# Refining a nanobody against translation initiation factor 1A

The starting design is a nanobody modelled against the beta strands of translation initiation factor 1A from TACK group archaea. Every structure here, and every gain, loss or tie, is a computational estimate rather than a measurement.

Target: MSKNEEKSNKELVLPTEGQVVGIITQLLGFNRVKVKCADGKTRVCRIPGKMIKKVWLKEGDVVLVAPWEFQYDEKGDIIWRYEKNEIKELKERGLLGVLA

Starting nanobody: QVQLQESGGGLVQAGGSLRLSCAVSGIAAGTYTAYWYRQAPGKQRELVAIILKSGKTYYADSAKGRFTISRDNTKNTVYLQMDNLKPEDTAVYYCNAEKGLSSYWGQGTQVTVSS

Predicted starting complex, target first:
């Protein structure tokens, strides 16, 4: 699912204001995952209920994280899971940072 | 108690190779995600490579194509093979293991690449 998908289903979902790409490094149970993010931060992220029913997240998945405003460096929500072709484009655009 | 001990650092000429080792004790092989970080003088520590429990790996742009992270679960040891070294790779290299919410660090090993 992407914000502002009015243009094209093929369009890559990109980080916007404060969002960051990351890799799931651990499943923590209770709908939480640990994510190593492109900004160098490690965040414990919540998997929203609507996403749990649509998407199966696992270690190694590349995700879009919306950090929480009050624990910005430590917490966030998962808002998108990237497919393999999208990950390749993220790499080409330099958006994976240390995650390449 | 958990201990991580890095070794294999040293002085090497540009273009050379080094293999770093991180001996892990106190947590079982195959139960943690491992990382290599580095910190050059005057810079913030930066991630170099990740190896997940599954064996899947990720690399920083600066390391891609030159460095290889791996592990040997029978020895509970994580490695960083560094090839085609450059002076900008000069740094203290740290091993990090994470299991659940816990994070464990080694003391670091110095790598110096001369031109």
């Amino acid at each position: 699912m992407s914000k502002n998908e009015e243009k094209s289903n093929k369009e890559l979902v990109l980080p916007t204001e404060g969002q960051v790409v990351g890799i799931i490094t651990q499943l923590l149970g209770f709908n939480r995952v640990k994510v190593k993010c492109a900004d160098g931060k490690t965040r414990v992220c919540r998997i929203p209920g609507k996403m749990i029913k649509k998407v199966w997240l696992k270690e190694g998945d590349v995700v879009l994280v919306a950090p929480w405003e009050f624990q910005y460096d430590e917490k966030g929500d998962i808002i998108w899971r990237y497919e393999k072709n999208e990950i390749k484009e993220l790499k080409e655009r330099g958006l994976l940072g240390v995650l390449a | 108690q958990v201990q991580l001990q890095e070794s294999g650092g040293g002085l090497v000429q540009a273009g050379g190779s080094l293999r770093l080792s991180c001996a892990v004790s106190g947590i079982a092989a195959g139960t943690y995600t491992a990382y290599w970080y580095r910190q050059a003088p005057g810079k913030q520590r930066e991630l170099v490579a990740i190896i997940l429990k599954s064996g899947k790996t990720y690399y920083a742009d600066s390391a891609k194509g030159r460095f290889t992270i791996s592990r040997d679960n029978t020895k509970n040891t994580v490695y960083l093979q560094m090839d085609n070294l450059k002076p900008e790779d000069t740094a203290v290299y740290y091993c990090n293991a994470e299991k659940g919410l816990s994070s464990y660090w080694g003391q670091g090993t110095q790598v110096t690449v001369s031109s």

Residues are numbered sequentially along each chain, without an antibody numbering scheme.

In the nanobody's CDR1, T33 hydrogen-bonds to the backbone of target T25. In CDR2, L52 lies against target T25 and E59, K53 forms a salt bridge with E59, and Y58 rests on I23 while hydrogen-bonding to the G60 backbone. In CDR3, E98 pairs with target K34, the backbone of G100 bonds to Q26 and K34, and L101 covers L28. Framework residues Y37 and L47 meet target K36, while K64 reaches A100.

Each variant carries one or more swaps in the nanobody and is compared with the reference, the best design so far.

## CDR2 and CDR3

When Y58W, E98N and G100R are introduced together, the predicted complex is far weaker. The variant finds no reliable pose. It gives up the charge that pairs with target K34, puts a positive arginine near that lysine, and enlarges the ring on target I23. Any of these could be responsible.

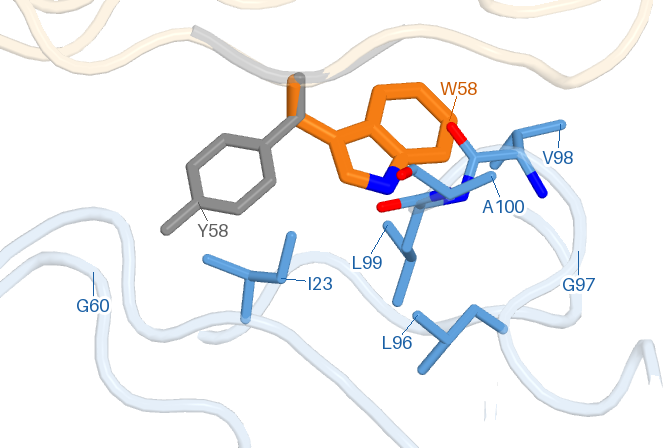
Y58W laid onto the earlier design's pose near target I23, G60 and L99, with the old side chain gray, the new one orange and target residues blue. Only one of the repeated predictions is pictured each time, with dashes for its possible hydrogen bonds; only those that persist from model to model count as bonds in the text.

For K53H, Y59M and G100H, the result is a large loss in predicted binding. Again the pose is uncertain. Histidine is mostly neutral and a poor substitute for the lysine that pairs with target E59, and a side chain at position 100 may disturb the backbone bonds to target Q26 and K34. The swaps cannot be judged separately.

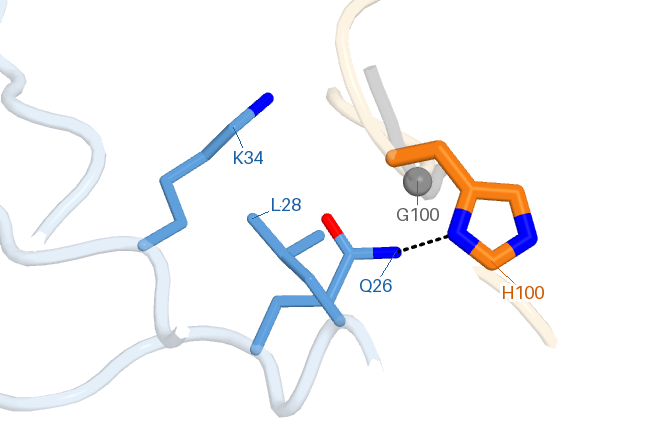
G100H beside target Q26, L28 and K34.

The computed call on K56Q, L101F and S102D is favorable. Position 56 only grazes target G60 before and after, and position 102 goes from brushing K34 to having no steady partner. F101 keeps leucine's contact with target L28. A broader ring plausibly suits this hydrophobic spot, though no swap can take the credit alone. All three enter the reference.

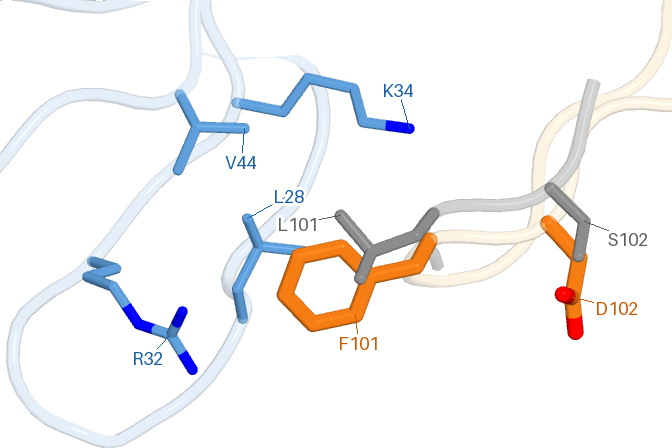
L101F and S102D near target L28, R32, K34 and V44.

With Y58F, the modelled complex is tighter. Removing the hydroxyl costs the hydrogen bond to the target's G60 backbone, but the ring stays on I23 and now lies against G60 too. The site seems to value close nonpolar contact more than that bond. F58 is carried forward.

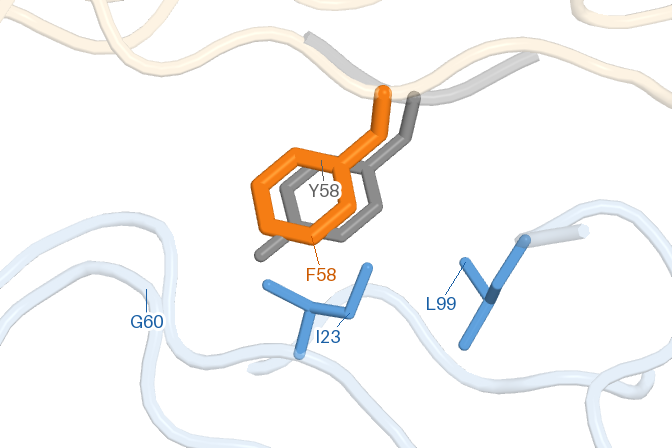
Y58F among target I23, G60 and L99.

Predicted binding for Y59R, G100F and F101D shows a loss relative to the reference. R59 makes a backbone-to-backbone bond with target A100, which tyrosine scarcely reached. However, F100 keeps only the backbone bond to Q26, and D101 abandons the patch formed by target L28 and V44, both covered by F101 in the reference. Hydrogen bonds from nanobody T33 and E98 to Q26, and from Y35 to T25, also disappear. A charge on a hydrophobic patch is a likely contributor.

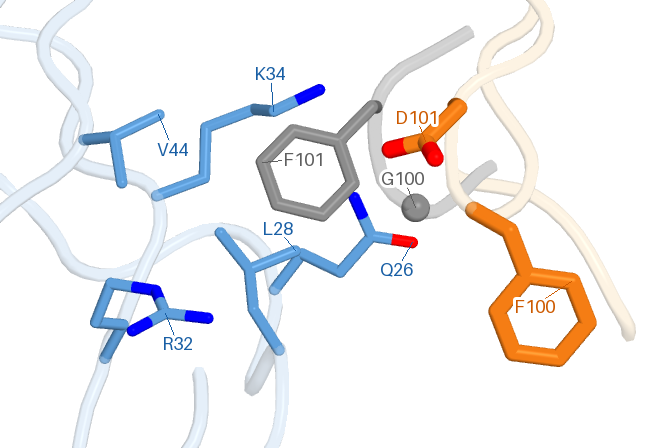
G100F and F101D near target Q26, L28, K34 and V44.

L52T, K99H and F101I together are predicted to be strongly unfavorable. No convincing pose emerges. K99 hardly meets target Q26, whereas the other two swaps shrink side chains that rest on the target: L52 on T25 and E59, and F101 on L28 and V44. Those two are the likelier causes.

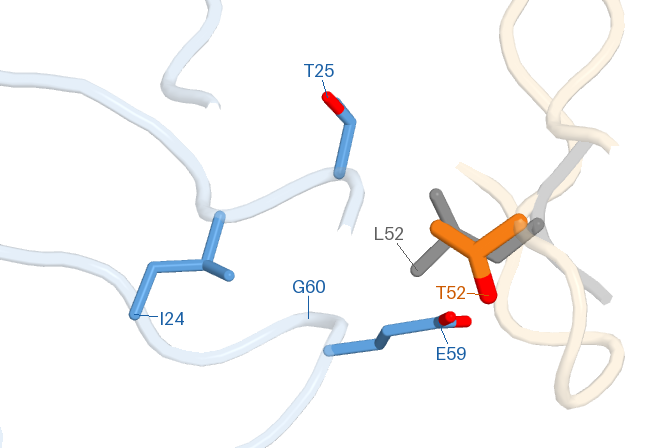
L52T beside target I24, T25, E59 and G60.

## CDR1 and the edges of the interface

When T31S is introduced, the predicted complex is about as tight as before. Neither threonine nor serine holds a steady contact with the target, so the missing methyl group probably has little to affect. The reference keeps T31.

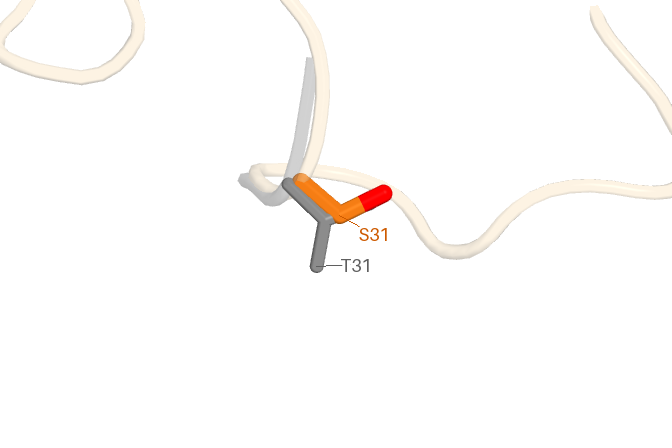
T31S, with no target residue close enough to be drawn.

The variant with Y35W, K53R and Y59Q shows a large loss in computed binding. Its placement on the target is uncertain. Arginine preserves the charge facing target E59, and Y59 has little contact to lose. Tryptophan, though, is bulkier than Y35 and lacks the hydroxyl that bonds to target T25. That makes it a suspect, although this variant cannot single it out.

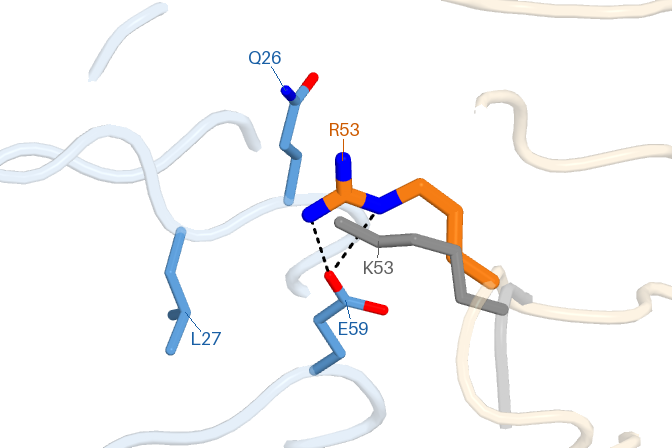
K53R near target Q26, L27 and E59.

The prediction for Y35E is unfavorable. The hydrogen bond to target T25 is exchanged for a salt bridge with K36. That looks attractive, but a carboxylate must shed water to enter an interface, and the new pairing may not repay the cost.

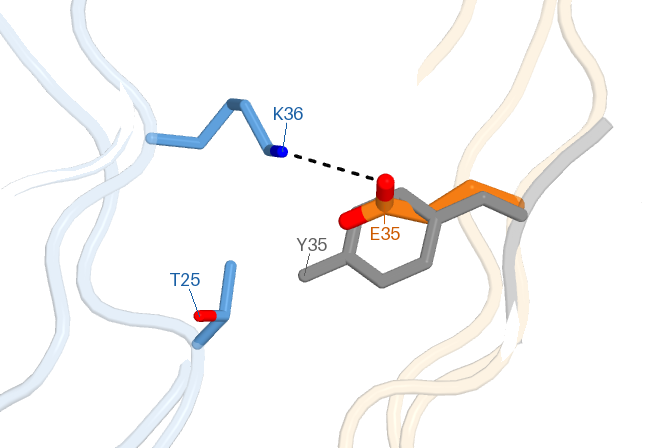
Y35E beside target T25 and K36.

With D102Y, the modelled complex is weaker. Both side chains do no more than brush target K34, so the contacts do not explain the loss. Aspartate may offer a longer-range attraction to the lysine, and it stays in the reference.

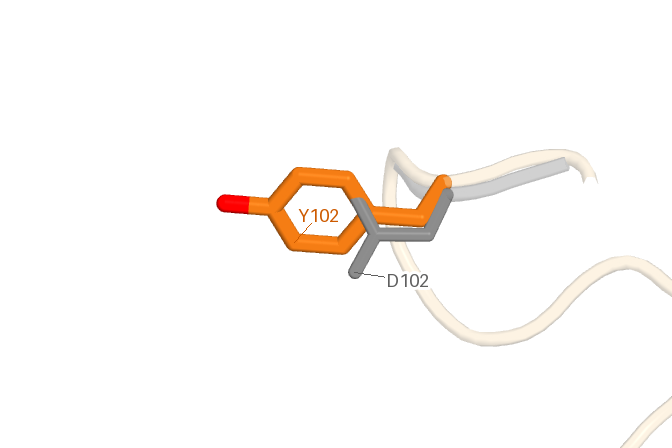
D102Y, with no target residue near enough to appear.

## CDR2 against target T25, E59 and I23

For L52T alone, the result is a large loss in predicted binding. The variant has no dependable pose, so this swap would suffice to account for the earlier loss in combination with K99H and F101I. Threonine is shorter and more polar than leucine, and probably cannot supply its nonpolar cover for target T25 and E59.

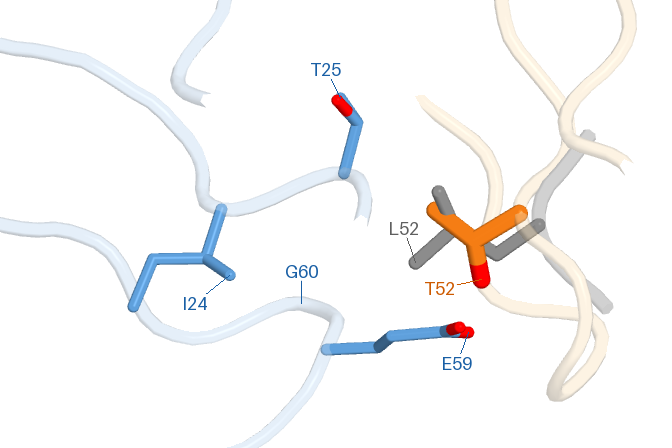
L52T facing target T25 and E59.

The computed call on L52V is unfavorable. Valine still meets target E59 but no longer reaches T25. Nanobody K53 adds packing and a backbone bond to E59, and Q56 settles against target G60, without making up the difference. Valine resembles threonine in shape yet loses less, suggesting that both reach and hydrophobicity matter here.

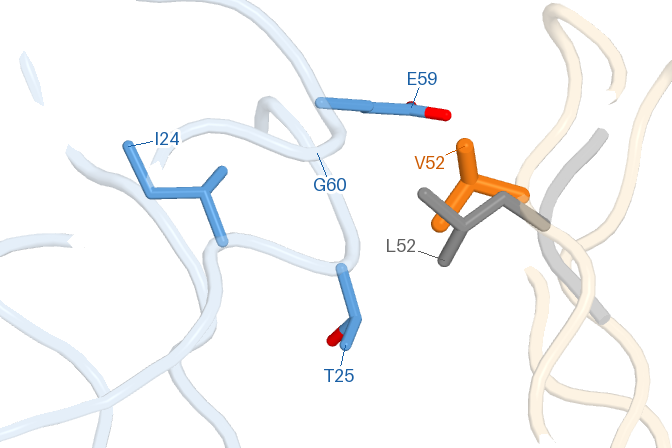
L52V near target T25, E59 and G60.

When L52A is introduced, the predicted complex is far weaker. The model cannot place the nanobody with confidence. Alanine is nonpolar, but its methyl group presumably leaves empty most of the space that leucine fills against target T25 and E59.

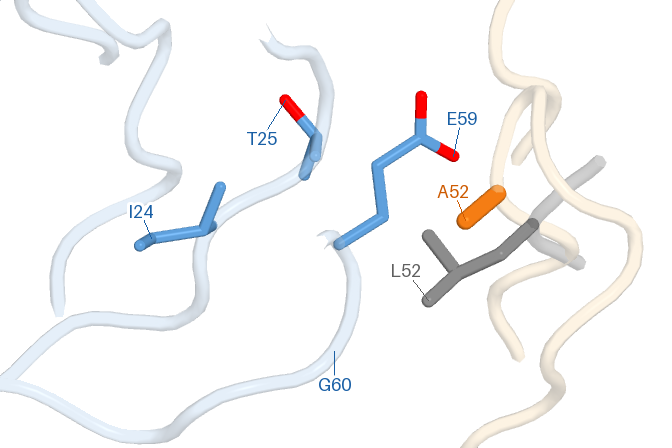
L52A opposite target I24, T25, E59 and G60.

Modelled binding for F58W falls below that of the reference. Tryptophan stays on target I23 and reaches V62, but gives up the contact with G60. The larger ring apparently fits this site less closely than phenylalanine does.

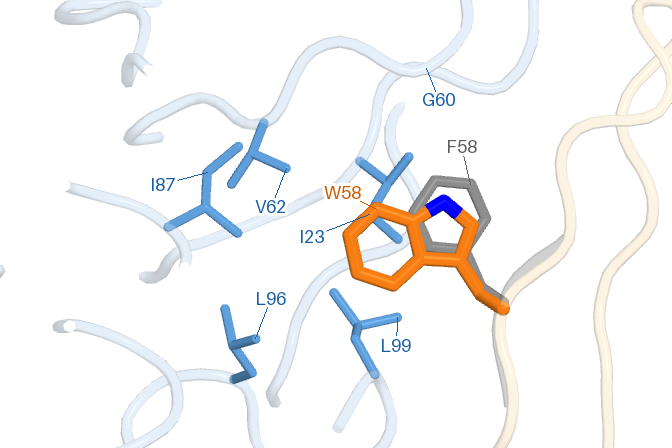
F58W among target I23, G60, V62 and L99.

L52R, F58I and F101E together are predicted to be strongly unfavorable. No clear pose remains. Charges replace the nonpolar side chains on target T25 and L28, and the ring on I23 is removed. With all these packing sites altered at once, the loss cannot be assigned to any one.

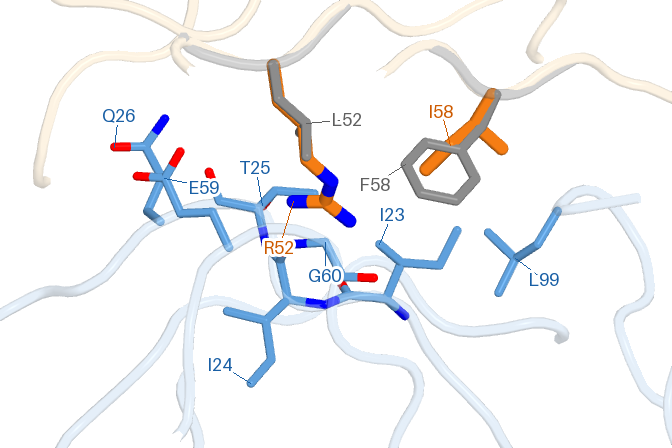
L52R and F58I laid onto the earlier design's pose near target I23, T25, E59 and G60.

## CDR1 and CDR2 on the target's strands

With Y35W alone, the modelled complex is far weaker. The pose is again unresolved, so this swap could by itself explain the loss seen alongside K53R and Y59Q. The space by target T25 and K36 may be too tight for tryptophan's double ring.

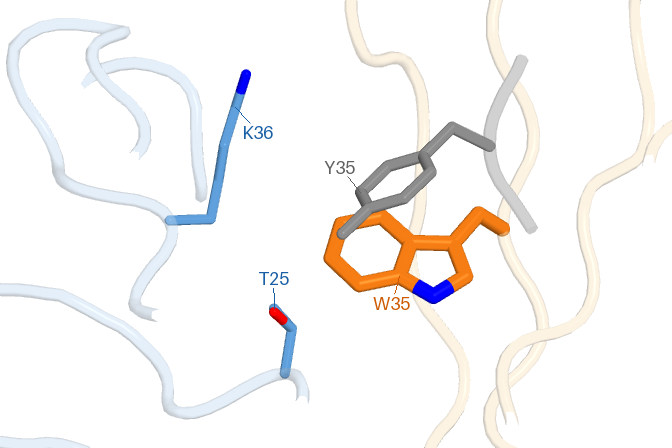
Y35W beside target T25 and K36.

For Y35A, the result is a large gain in predicted binding. Alanine gives up the hydrogen bond to target T25 and rests against K36. Around it, nanobody T33 now packs against target T25, Y37 against G40 and I50 against I23, although the bonds from T33 and E98 to Q26 are lost. A reasonable inference is that tyrosine holds the surfaces apart, and that a small, uncharged residue lets them close in a way tryptophan and glutamate do not. A35 joins the reference.

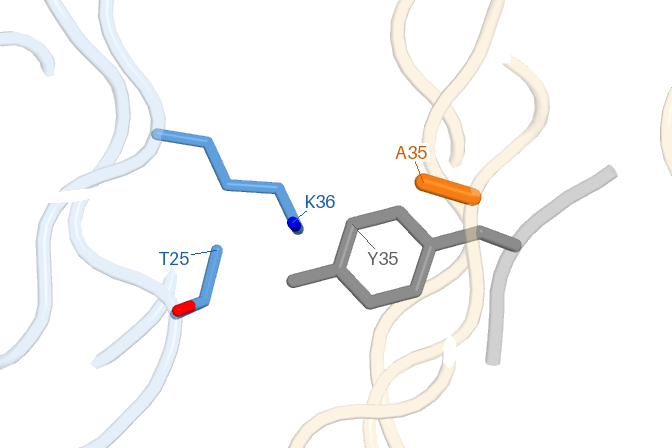
Y35A next to target T25 and K36.

The computed call on F58L is strongly unfavorable. In the updated reference, F58 lies against target I23, G60 and L99, whereas the leucine variant has no trustworthy pose. Hydrophobicity alone seems insufficient. Taken with the tyrosine and tryptophan results, this points to a need for a flat ring of phenylalanine's size.

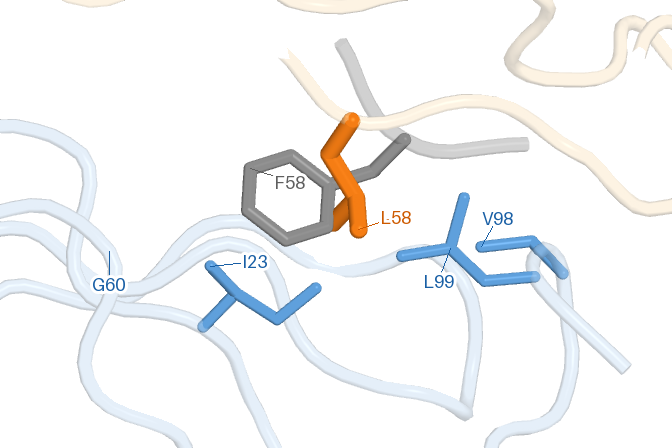
F58L among target I23, G60, V98 and L99.

When L52M is introduced, the predicted complex is weaker. Methionine keeps both of leucine's partners, target T25 and E59, but nanobody F58 loses its contact with L99. The flexible, unbranched chain may have enough reach yet hold CDR2 in place less well. L52 stays.

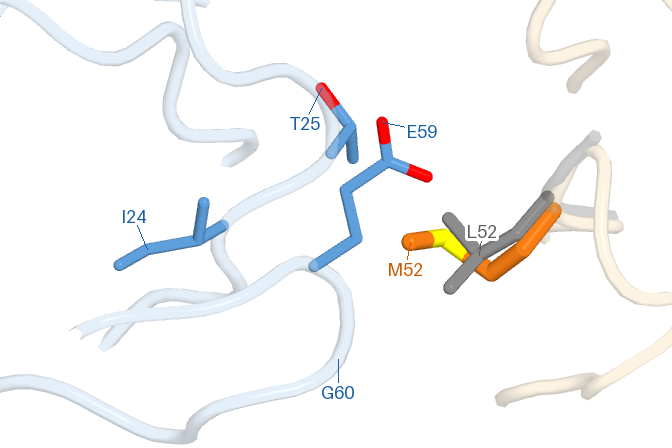
L52M near target T25, E59 and G60.

## The resulting complex

The best design overall carries Y35A, K56Q, Y58F, L101F and S102D. It is predicted to bind far better than the starting nanobody, with a confidently modelled interface.

Final nanobody: QVQLQESGGGLVQAGGSLRLSCAVSGIAAGTYTAAWYRQAPGKQRELVAIILKSGQTFYADSAKGRFTISRDNTKNTVYLQMDNLKPEDTAVYYCNAEKGFDSYWGQGTQVTVSS

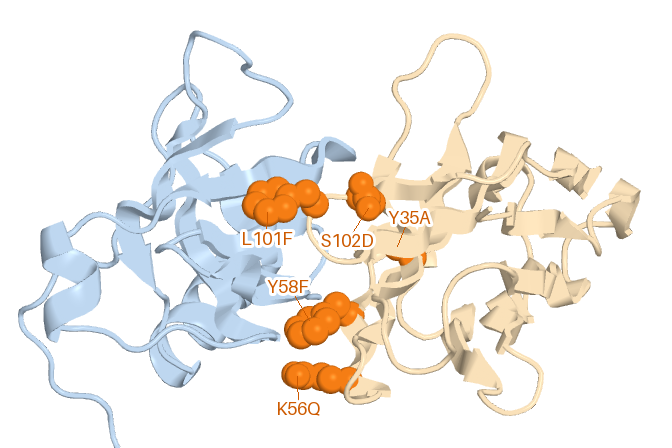
The whole final complex, with the target pale blue, the nanobody pale orange and the side chains that differ from the start as orange spheres.

## What this target wants from a binder

The predictions favor closely fitted nonpolar side chains on the target's strands. Nanobody position 35 does best as alanine, against target K36. Position 52 prefers leucine, spanning T25 and E59, over shorter, more polar or more flexible residues. Position 58 prefers phenylalanine, against I23, G60 and L99. Phenylalanine at 101 also suits target L28 and V44, though it was only changed alongside other swaps.

Polar contacts surround this packing in the final model. Nanobody K53 pairs with target E59, E98 pairs with K34 and K36, and Y37 and N96 hydrogen-bond to K36. The backbones of G100 and D102 engage K34, while those of Y59 and D61 bond to the target's C-terminal stretch from G97 to A100. The individual worth of these contacts is untested, but aspartate is favored over tyrosine at 102, and every variant that replaced K53, E98 or G100 has weaker predicted binding.

The predictions argue against bulk or negative charge at 35, a smaller side chain at 52, and either a larger ring or leucine at 58. Less directly, they discourage charge at 101. On this surface, the models reward good shape fit even at the price of a hydrogen bond, and a new salt bridge is no guarantee of a gain.